# Reading the interface of a minibinder against an rRNA methyltransferase

The target is a bacterial rRNA (guanine-N(2)-)-methyltransferase, or one domain of it: MCSPALHWILARFFLQHLPHDIEGEIVDLGCGNGVIGLQALEQNPQAEVLFVDESYMAVASSQLNVELNRPQDLACCQFRVNNVLSGFPSDRLHAVLCNPPFHQQHAVTDHLAWQMLRDAKRCLQYGGELRIVGNRHLGYHQKMKKLFGNCELVASNAKFVVLRSVKLR

The starting design is a 66-residue minibinder: QSIIEEFVEFLLKEMKKEGNIEAVRELERLQKMFKNGEDPDEIDFLLYRLIKKFGLEHLIDKWVKD

Predicted complex (target, then binder):
């Protein structure tokens, strides 16, 4: 099955700007086929990676991709079908990495965007980070700054941004 | 205009410049699907397949510099 072009194009940019040397739990939120989580395993060899998506097919695809490309890392992975991070423990995750789906890239889906941001903040430990890729006009910067009290521009090009917020309180 | 429509327009410009008539035809079909209000998810999947079919990955890098 082909990946949606926008999600794939954004993933190409996001892959260049993922965190390094995280020890602990990283979530690939809205994981799709799991390419972001796979790269996170590569760059963060002391981390455990949780692949989370609402789609059963996406979670199955991500598990197959780990099995094919990094089978020795399976013991460090979990695969969960879930509505964002509902029911996940608070204050535990070291990072949440998110490439939001195409329909969440539009302003009309503000409620879904806020749910994702609030869930991520709740589940992050203090000092943990949320990192998001998106097009430049999505307004995530203002939402993240409002919710976390900070928002760093990690990288940008003419079309896309990678944004980072840290849970400080 | 959505960011996907913007990219399709960019690809059309590049394929016309290269004289790739087959790619132009398929990209114009996608443009028509946008104008007809067809399913954006289906258009997005078709765009992915066209990028792979014609080897247009290098144009993503060119487009993001524009």
């Amino acid at each position: 099955m082909c990946s949606p072009a926008l999600h794939w194009i954004l993933a190409r940019f996001f892959l260049q700007h993922l965190p390094h040397d995280i020890e602990g739990e990283i979530v690939d939120l809205g994981c799709g086929n799991g390419v972001i989580g796979l790269q996170a395993l590569e760059q963060n060899p002391q981390a455990e990676v949780l692949f989370v998506d609402e789609s059963y097919m996406a979670v199955a695809s991500s598990q197959l991709n780990v099995e094919l490309n990094r089978p020795q890392d399976l013991a460090c992975c979990q695969f969960r079908v879930n509505n964002v991070l509902s029911g996940f423990p608070s204050d535990r995750l070291h990072a949440v990495l998110c490439n939001p789906p195409f329909h969440q890239q539009h302003a009309v889906t503000d409620h879904l965007a806020w749910q994702m941001l609030r869930d991520a903040k709740r589940c992050l430990q203090y000092g943990g980070e949320l990192r998001i890729v998106g097009n430049r006009h999505l307004g995530y910067h203002q939402k993240m700054k409002k919710l976390f009290g900070n928002c760093e521009l990690v990288a940008s090009n003419a079309k896309f941004v990678v944004l980072r917020s840290v849970k400080l309180r | 205009q959505s960011i996907i429509e913007e990219f399709v327009e960019f690809l059309l410009k590049e394929m016309k410049k290269e004289g790739n008539i087959e790619a132009v035809r398929e990209l114009e079909r996608l443009q028509k699907m946008f104008k007809n209000g067809e399913d954006p998810d289906e258009i997005d999947f078709l765009l992915y397949r066209l990028i792979k079919k014609f080897g247009l990955e290098h144009l993503i890098d060119k487009w993001v510099k524009d």

The site includes a target helix carrying Pro4, Ala5, Leu6, Trp8, Ile9 and Arg12, with Lys159, Phe160 and the region around Phe102 nearby. The binder meets it with helices 1, 3 and 4.

All structures and binding outcomes here come from prediction rather than measurement. Each mutant is made from the best design so far, called the template, and compared with it.

## 1. Tyr48Trp

Is predicted binding preserved, improved, or reduced following Tyr48Trp?

Result: Reduced. On binder helix 3, Tyr48 rests against the target's Ser3, Pro4, Ala5 and Trp8. With tryptophan, the binder cannot be placed reliably, perhaps because the larger ring does not fit. Tyr48 stays.

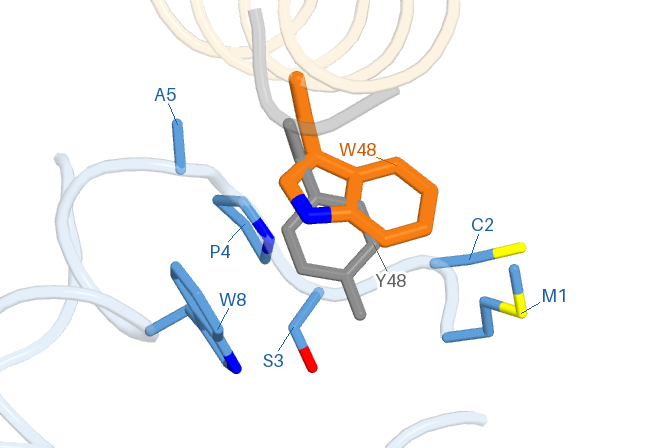
Tyr48Trp near target Ser3, Pro4, Ala5 and Trp8, with the old side chain gray, the new one orange and target residues blue. The close-ups each come from a single predicted structure, whose polar contacts are dashed; the text counts only contacts that most of the models share.

## 2. Asp41Tyr

Could Asp41Tyr cost the binder some of its predicted grip?

Result: No, the modelled grip tightens. Asp41, on helix 3, only grazes target Phe102, whereas tyrosine lies against both Phe102 and Pro4, although binder Ile4 loses its own contact with Phe102. An aromatic ring plausibly suits these nonpolar neighbors better than a carboxylate. This mutant becomes the template.

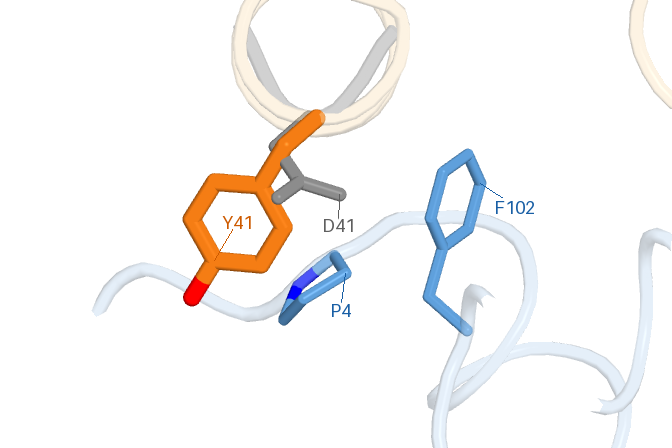
Asp41Tyr beside target Pro4 and Phe102.

## 3. Ser2Lys

Is the Ser2Lys mutant predicted to be the better binder?

Result: No, it is predicted worse. Ser2, in the binder's opening loop, brushes target His106, while lysine finds no lasting partner. So small a change in contacts does not explain the decline. Ser2 stays.

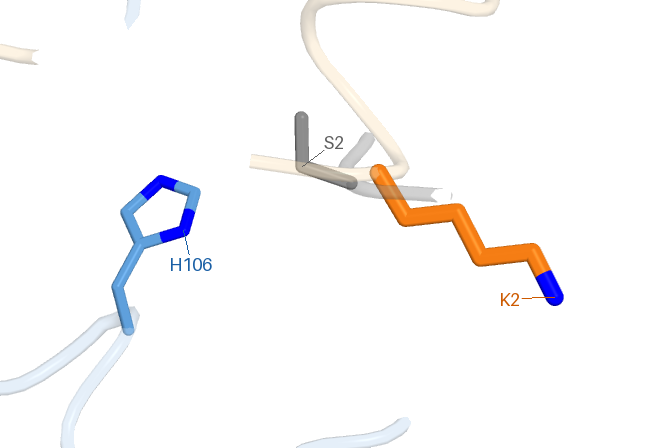
Ser2Lys with target His106.

## 4. Asp66Ile

Does Asp66Ile preserve, improve, or reduce computed binding?

Result: It improves it. At the binder's tail, Asp66 skims target Ala158, and isoleucine skims both Ala158 and Lys159. Removing a charge or adding nonpolar surface may help, but such faint contacts leave the cause uncertain. Ile66 joins the template.

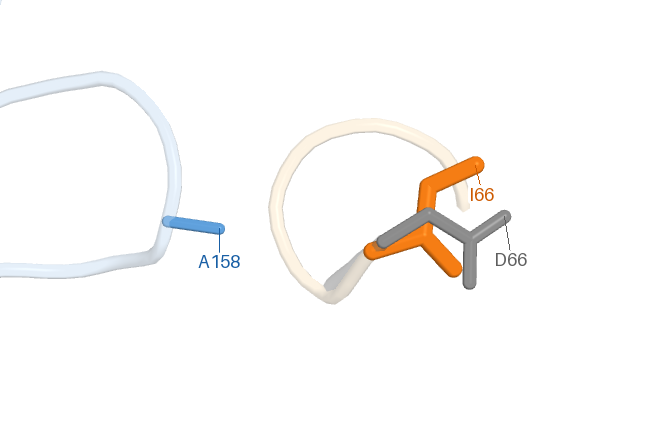
Asp66Ile beside target Ala158.

## 5. Tyr41Asp

Could the reversal Tyr41Asp loosen the modelled grip?

Result: No, the predicted grip stays about as before. Binder Tyr41 leans on target Phe102, while aspartate makes no stable contact, and binder Ile60 also parts from target Arg12. The earlier advantage of tyrosine does not reappear in this template, which cautions against treating its packing as essential. The template keeps Tyr41.

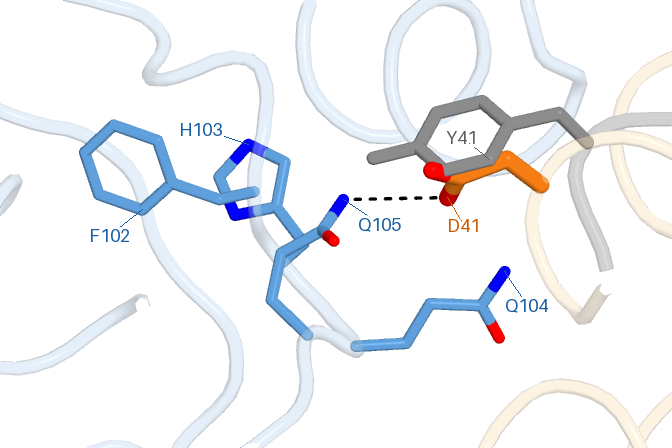
Tyr41Asp near target Phe102, His103, Gln104 and Gln105.

## 6. Ile4Ala

Is Ile4Ala expected to make a better binder?

Result: No, it is predicted comparable. Either side chain on helix 1 reaches target Leu6. In the mutant, binder Asp44 also packs against that leucine, and binder Phe45 and Tyr48 meet target Ser3, possibly offsetting the lost bulk. Ile4 is retained.

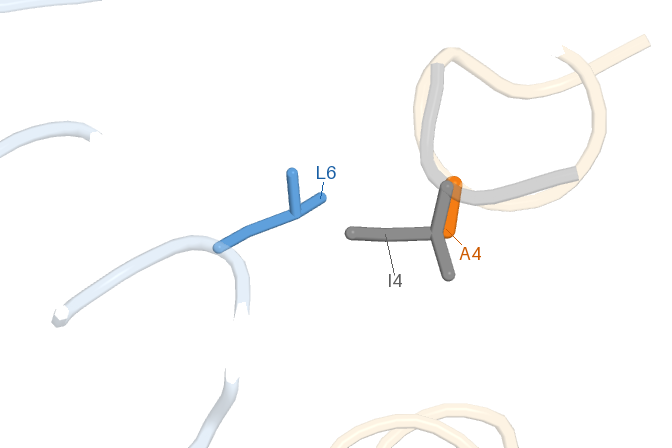
Ile4Ala beside target Leu6.

## 7. Tyr48Val

Is modelled binding preserved, improved, or reduced following Tyr48Val?

Result: Greatly reduced. In this template, binder Tyr48 covers target Cys2, Ala5 and Trp8, and the valine mutant has no dependable docked arrangement. Valine is probably too short to span that surface. Since tryptophan also fares worse, the position seems to need a particular size and shape. Tyr48 stays.

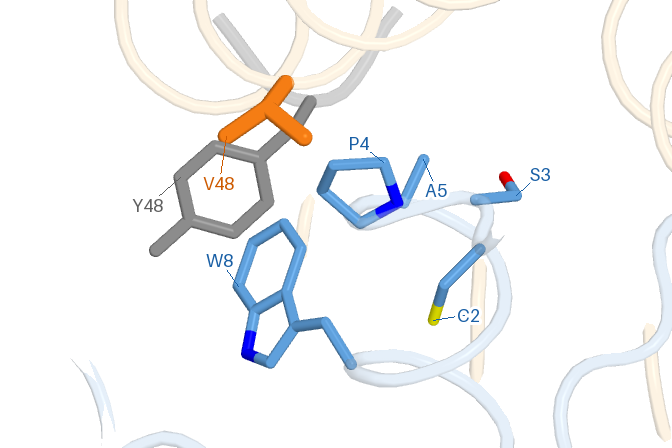
Tyr48Val near target Cys2, Ala5 and Trp8.

## 8. Tyr41His

Could Tyr41His weaken the binder's predicted hold?

Result: No, the computed hold is much the same. Tyrosine's contact with target Phe102 gives way to histidine packing against target His103 and hydrogen bonding to it. One interaction may simply substitute for the other, and the template is unchanged.

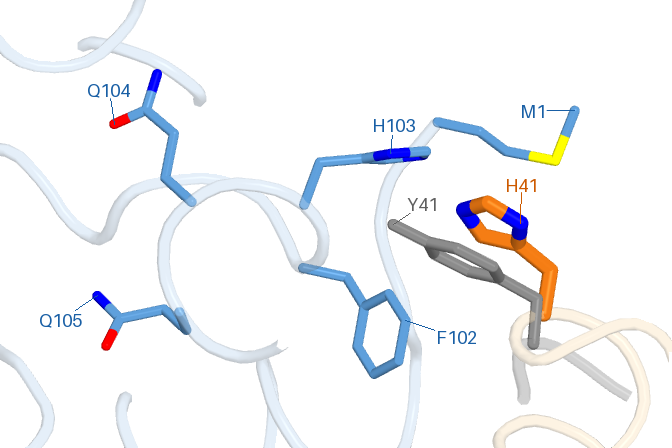
Tyr41His near target Phe102, His103, Gln104 and Gln105.

## 9. Asp44Phe

Is the Asp44Phe mutant predicted to bind better?

Result: No, it is predicted far worse. Asp44, on binder helix 3, sits against target Pro4 and Ala5 and hydrogen bonds to the backbone of Ala5 and Leu6. The first turn of a helix exposes backbone NH groups, natural partners for a carboxylate. Phenylalanine's bulky ring cannot take that role, which may be why no convincing complex emerges. Asp44 stays.

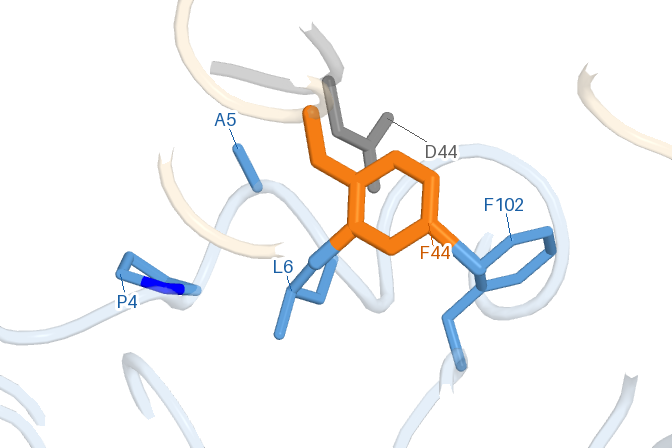
Asp44Phe near target Pro4, Ala5, Leu6 and Phe102.

## 10. Val64Asp

Does Val64Asp preserve, improve, or reduce predicted binding?

Result: It reduces it sharply. Val64, on binder helix 4, nestles against target Asn157, Lys159 and Phe160, and its backbone hydrogen bonds to that of Ala158. With aspartate, the binder's placement becomes uncertain. Pressing a charge against the phenylalanine ring is probably costly, even with a lysine nearby. Val64 stays.

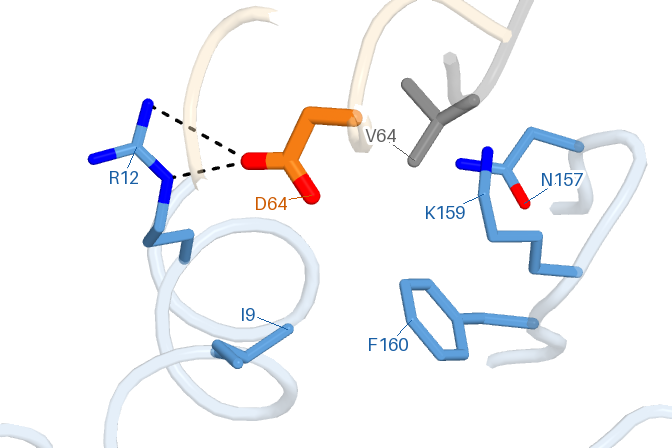
Val64Asp among target Ile9, Arg12, Asn157, Lys159 and Phe160.

## 11. Trp63Phe

Could Trp63Phe cost the binder some of its computed grip?

Result: No, the predicted grip tightens. On helix 4, Trp63 contacts target Lys159 and Phe160, whereas phenylalanine contacts Ile9 and Phe160. Binder Val64 gains target Ile9 and Phe13 while giving up Lys159 and the backbone bond to Ala158. Elsewhere, binder Ile4 gains target Ala5, and binder Asp44 loses target Pro4.

The smaller ring may let helix 4 settle more snugly onto the nonpolar face of the target helix. This mutant becomes the template.

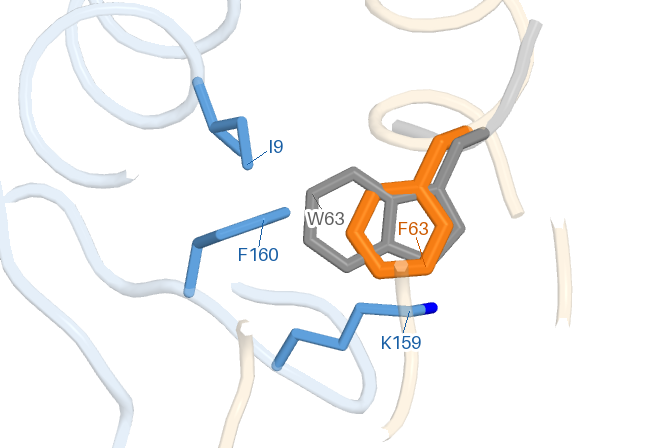
Trp63Phe near target Ile9, Lys159 and Phe160, with the old binder overlaid on the new pose.

## 12. Glu57Gly

Is Glu57Gly predicted to give the better binder?

Result: No, it is predicted comparable. Glu57, on helix 4, lies against target Trp8, which glycine hardly reaches. That contact seems dispensable, perhaps because other binder residues also surround the ring. The template keeps Glu57.

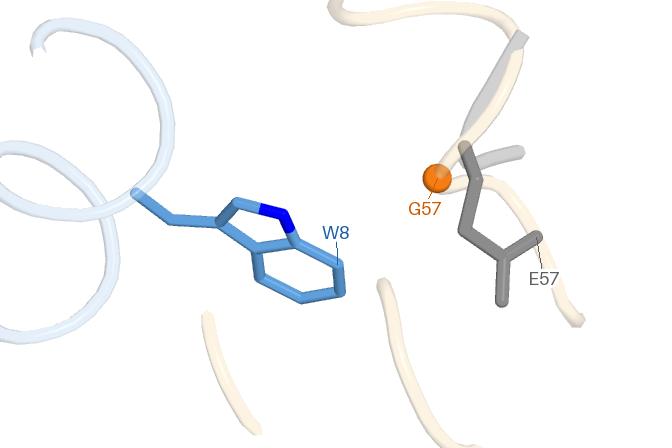
Glu57Gly beside target Trp8.

## 13. Phe45Lys

Is expected binding preserved, improved, or reduced following Phe45Lys?

Result: Preserved. Phe45, on helix 3, makes only glancing contact with target Pro4, while lysine rests against it, presumably through its hydrocarbon stem. Tolerance of such different side chains suggests a peripheral position. The replacement is not carried forward.

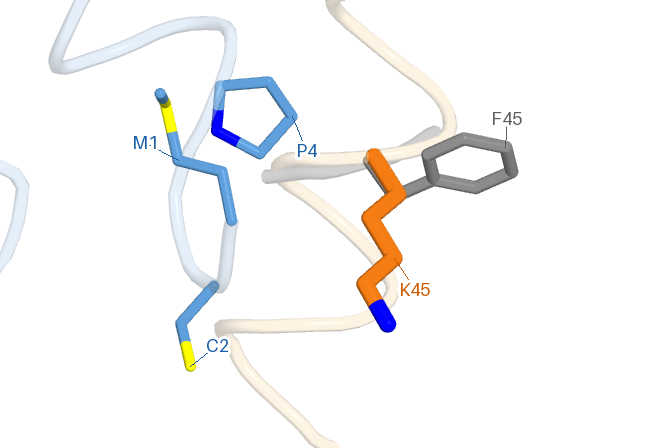
Phe45Lys near target Met1, Cys2 and Pro4.

## 14. Phe7Tyr

Could Phe7Tyr loosen the binder's modelled hold?

Result: Yes, the predicted hold loosens greatly. Either ring on helix 1 meets target Ile9, but contacts vanish elsewhere: binder Lys52, Phe63 and Val64 lose target Trp8, Phe160 and Ile9, respectively. The added hydroxyl may be hard to accommodate in nonpolar surroundings, disturbing the wider fit. Phe7 stays.

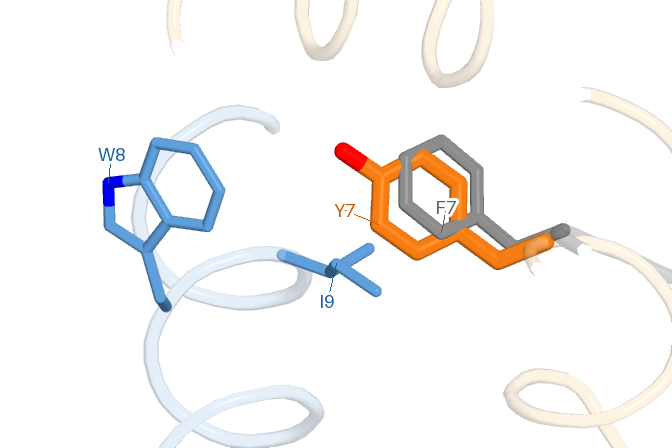
Phe7Tyr beside target Trp8 and Ile9.

## 15. Tyr41His

With Phe63 now in the template, is Tyr41His predicted to bind better?

Result: No, it is again predicted comparable. Binder Tyr41 now rests on target His103. Histidine instead lies against target Cys2 and hydrogen bonds to its backbone and to target Gln105. Such bonds may gain little if they merely replace bonds to water. Tyr41 stays.

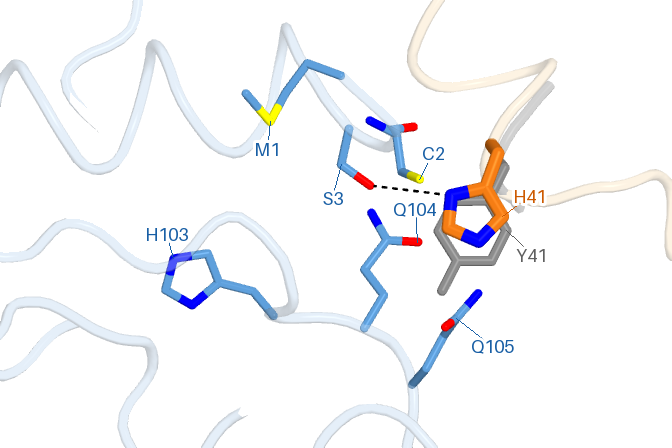
Tyr41His near target Cys2, His103 and Gln105.

## 16. Asp44Gln

Does Asp44Gln preserve, improve, or reduce computed binding?

Result: It reduces it severely. Binder Asp44 sits against target Ser3 and Ala5 and still bonds to the backbone of Ala5 and Leu6, whereas the mutant yields no trustworthy complex. Glutamine can hydrogen bond, but it is longer and neutral. Together with Asp44Phe, this suggests that short reach, negative charge or both matter here. Asp44 stays.

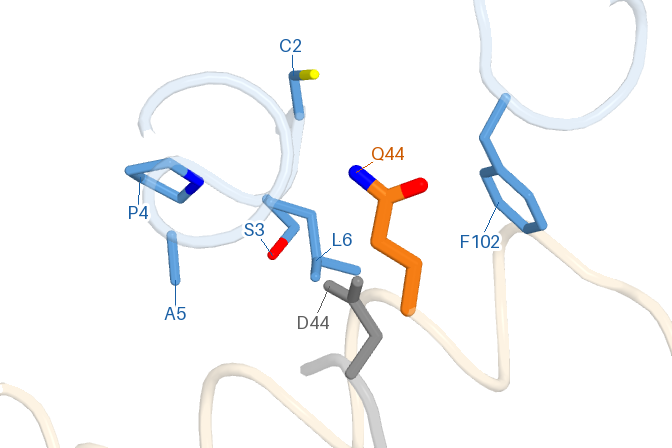
Asp44Gln near target Ser3, Pro4, Ala5 and Leu6.

## What this target wants from a binder

The best design carries Asp41Tyr + Trp63Phe + Asp66Ile: QSIIEEFVEFLLKEMKKEGNIEAVRELERLQKMFKNGEDPYEIDFLLYRLIKKFGLEHLIDKFVKI

It is predicted to bind far better than the starting design, and its interface is modelled with confidence.

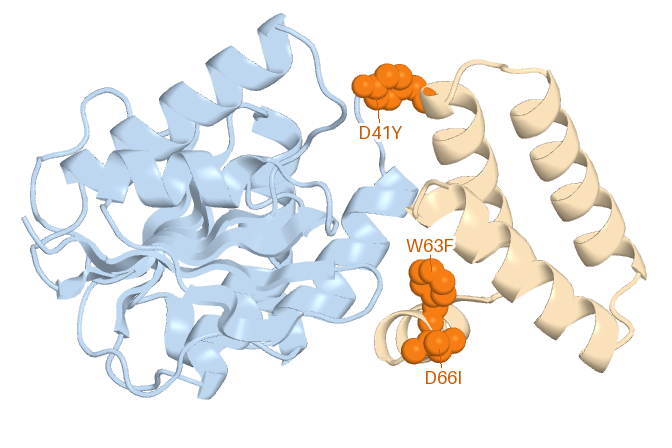
The whole final complex, with the target pale blue, the binder pale orange and the side chains from Asp41Tyr + Trp63Phe + Asp66Ile as orange spheres.

The predictions favor a binder that caps the start of the target helix and covers its nonpolar face. On binder helix 3, that means a short carboxylate at position 44 for the backbone of target Ala5 and Leu6, and tyrosine at 48 across target Pro4, Ala5 and Trp8. Around target Ile9, Phe13 and Phe160, they favor closely fitted nonpolar side chains: the binder's Phe7, Phe63 and Val64. Binder Ile3, Leu47, Ile51, Lys52 and Ile60 add packing, and Asp61 forms a salt bridge with target Arg12, though no mutant tests these.

Binder positions 4, 45 and 57 tolerate the replacements tried, as does 41 in later templates. Serine is preferred to lysine at 2, and isoleucine to aspartate at 66, for unclear reasons. The predictions argue most strongly against phenylalanine or glutamine at 44, valine at 48, a ring hydroxyl at 7 and a negative charge at 64, and they also disfavor the larger tryptophan ring at 48 and 63.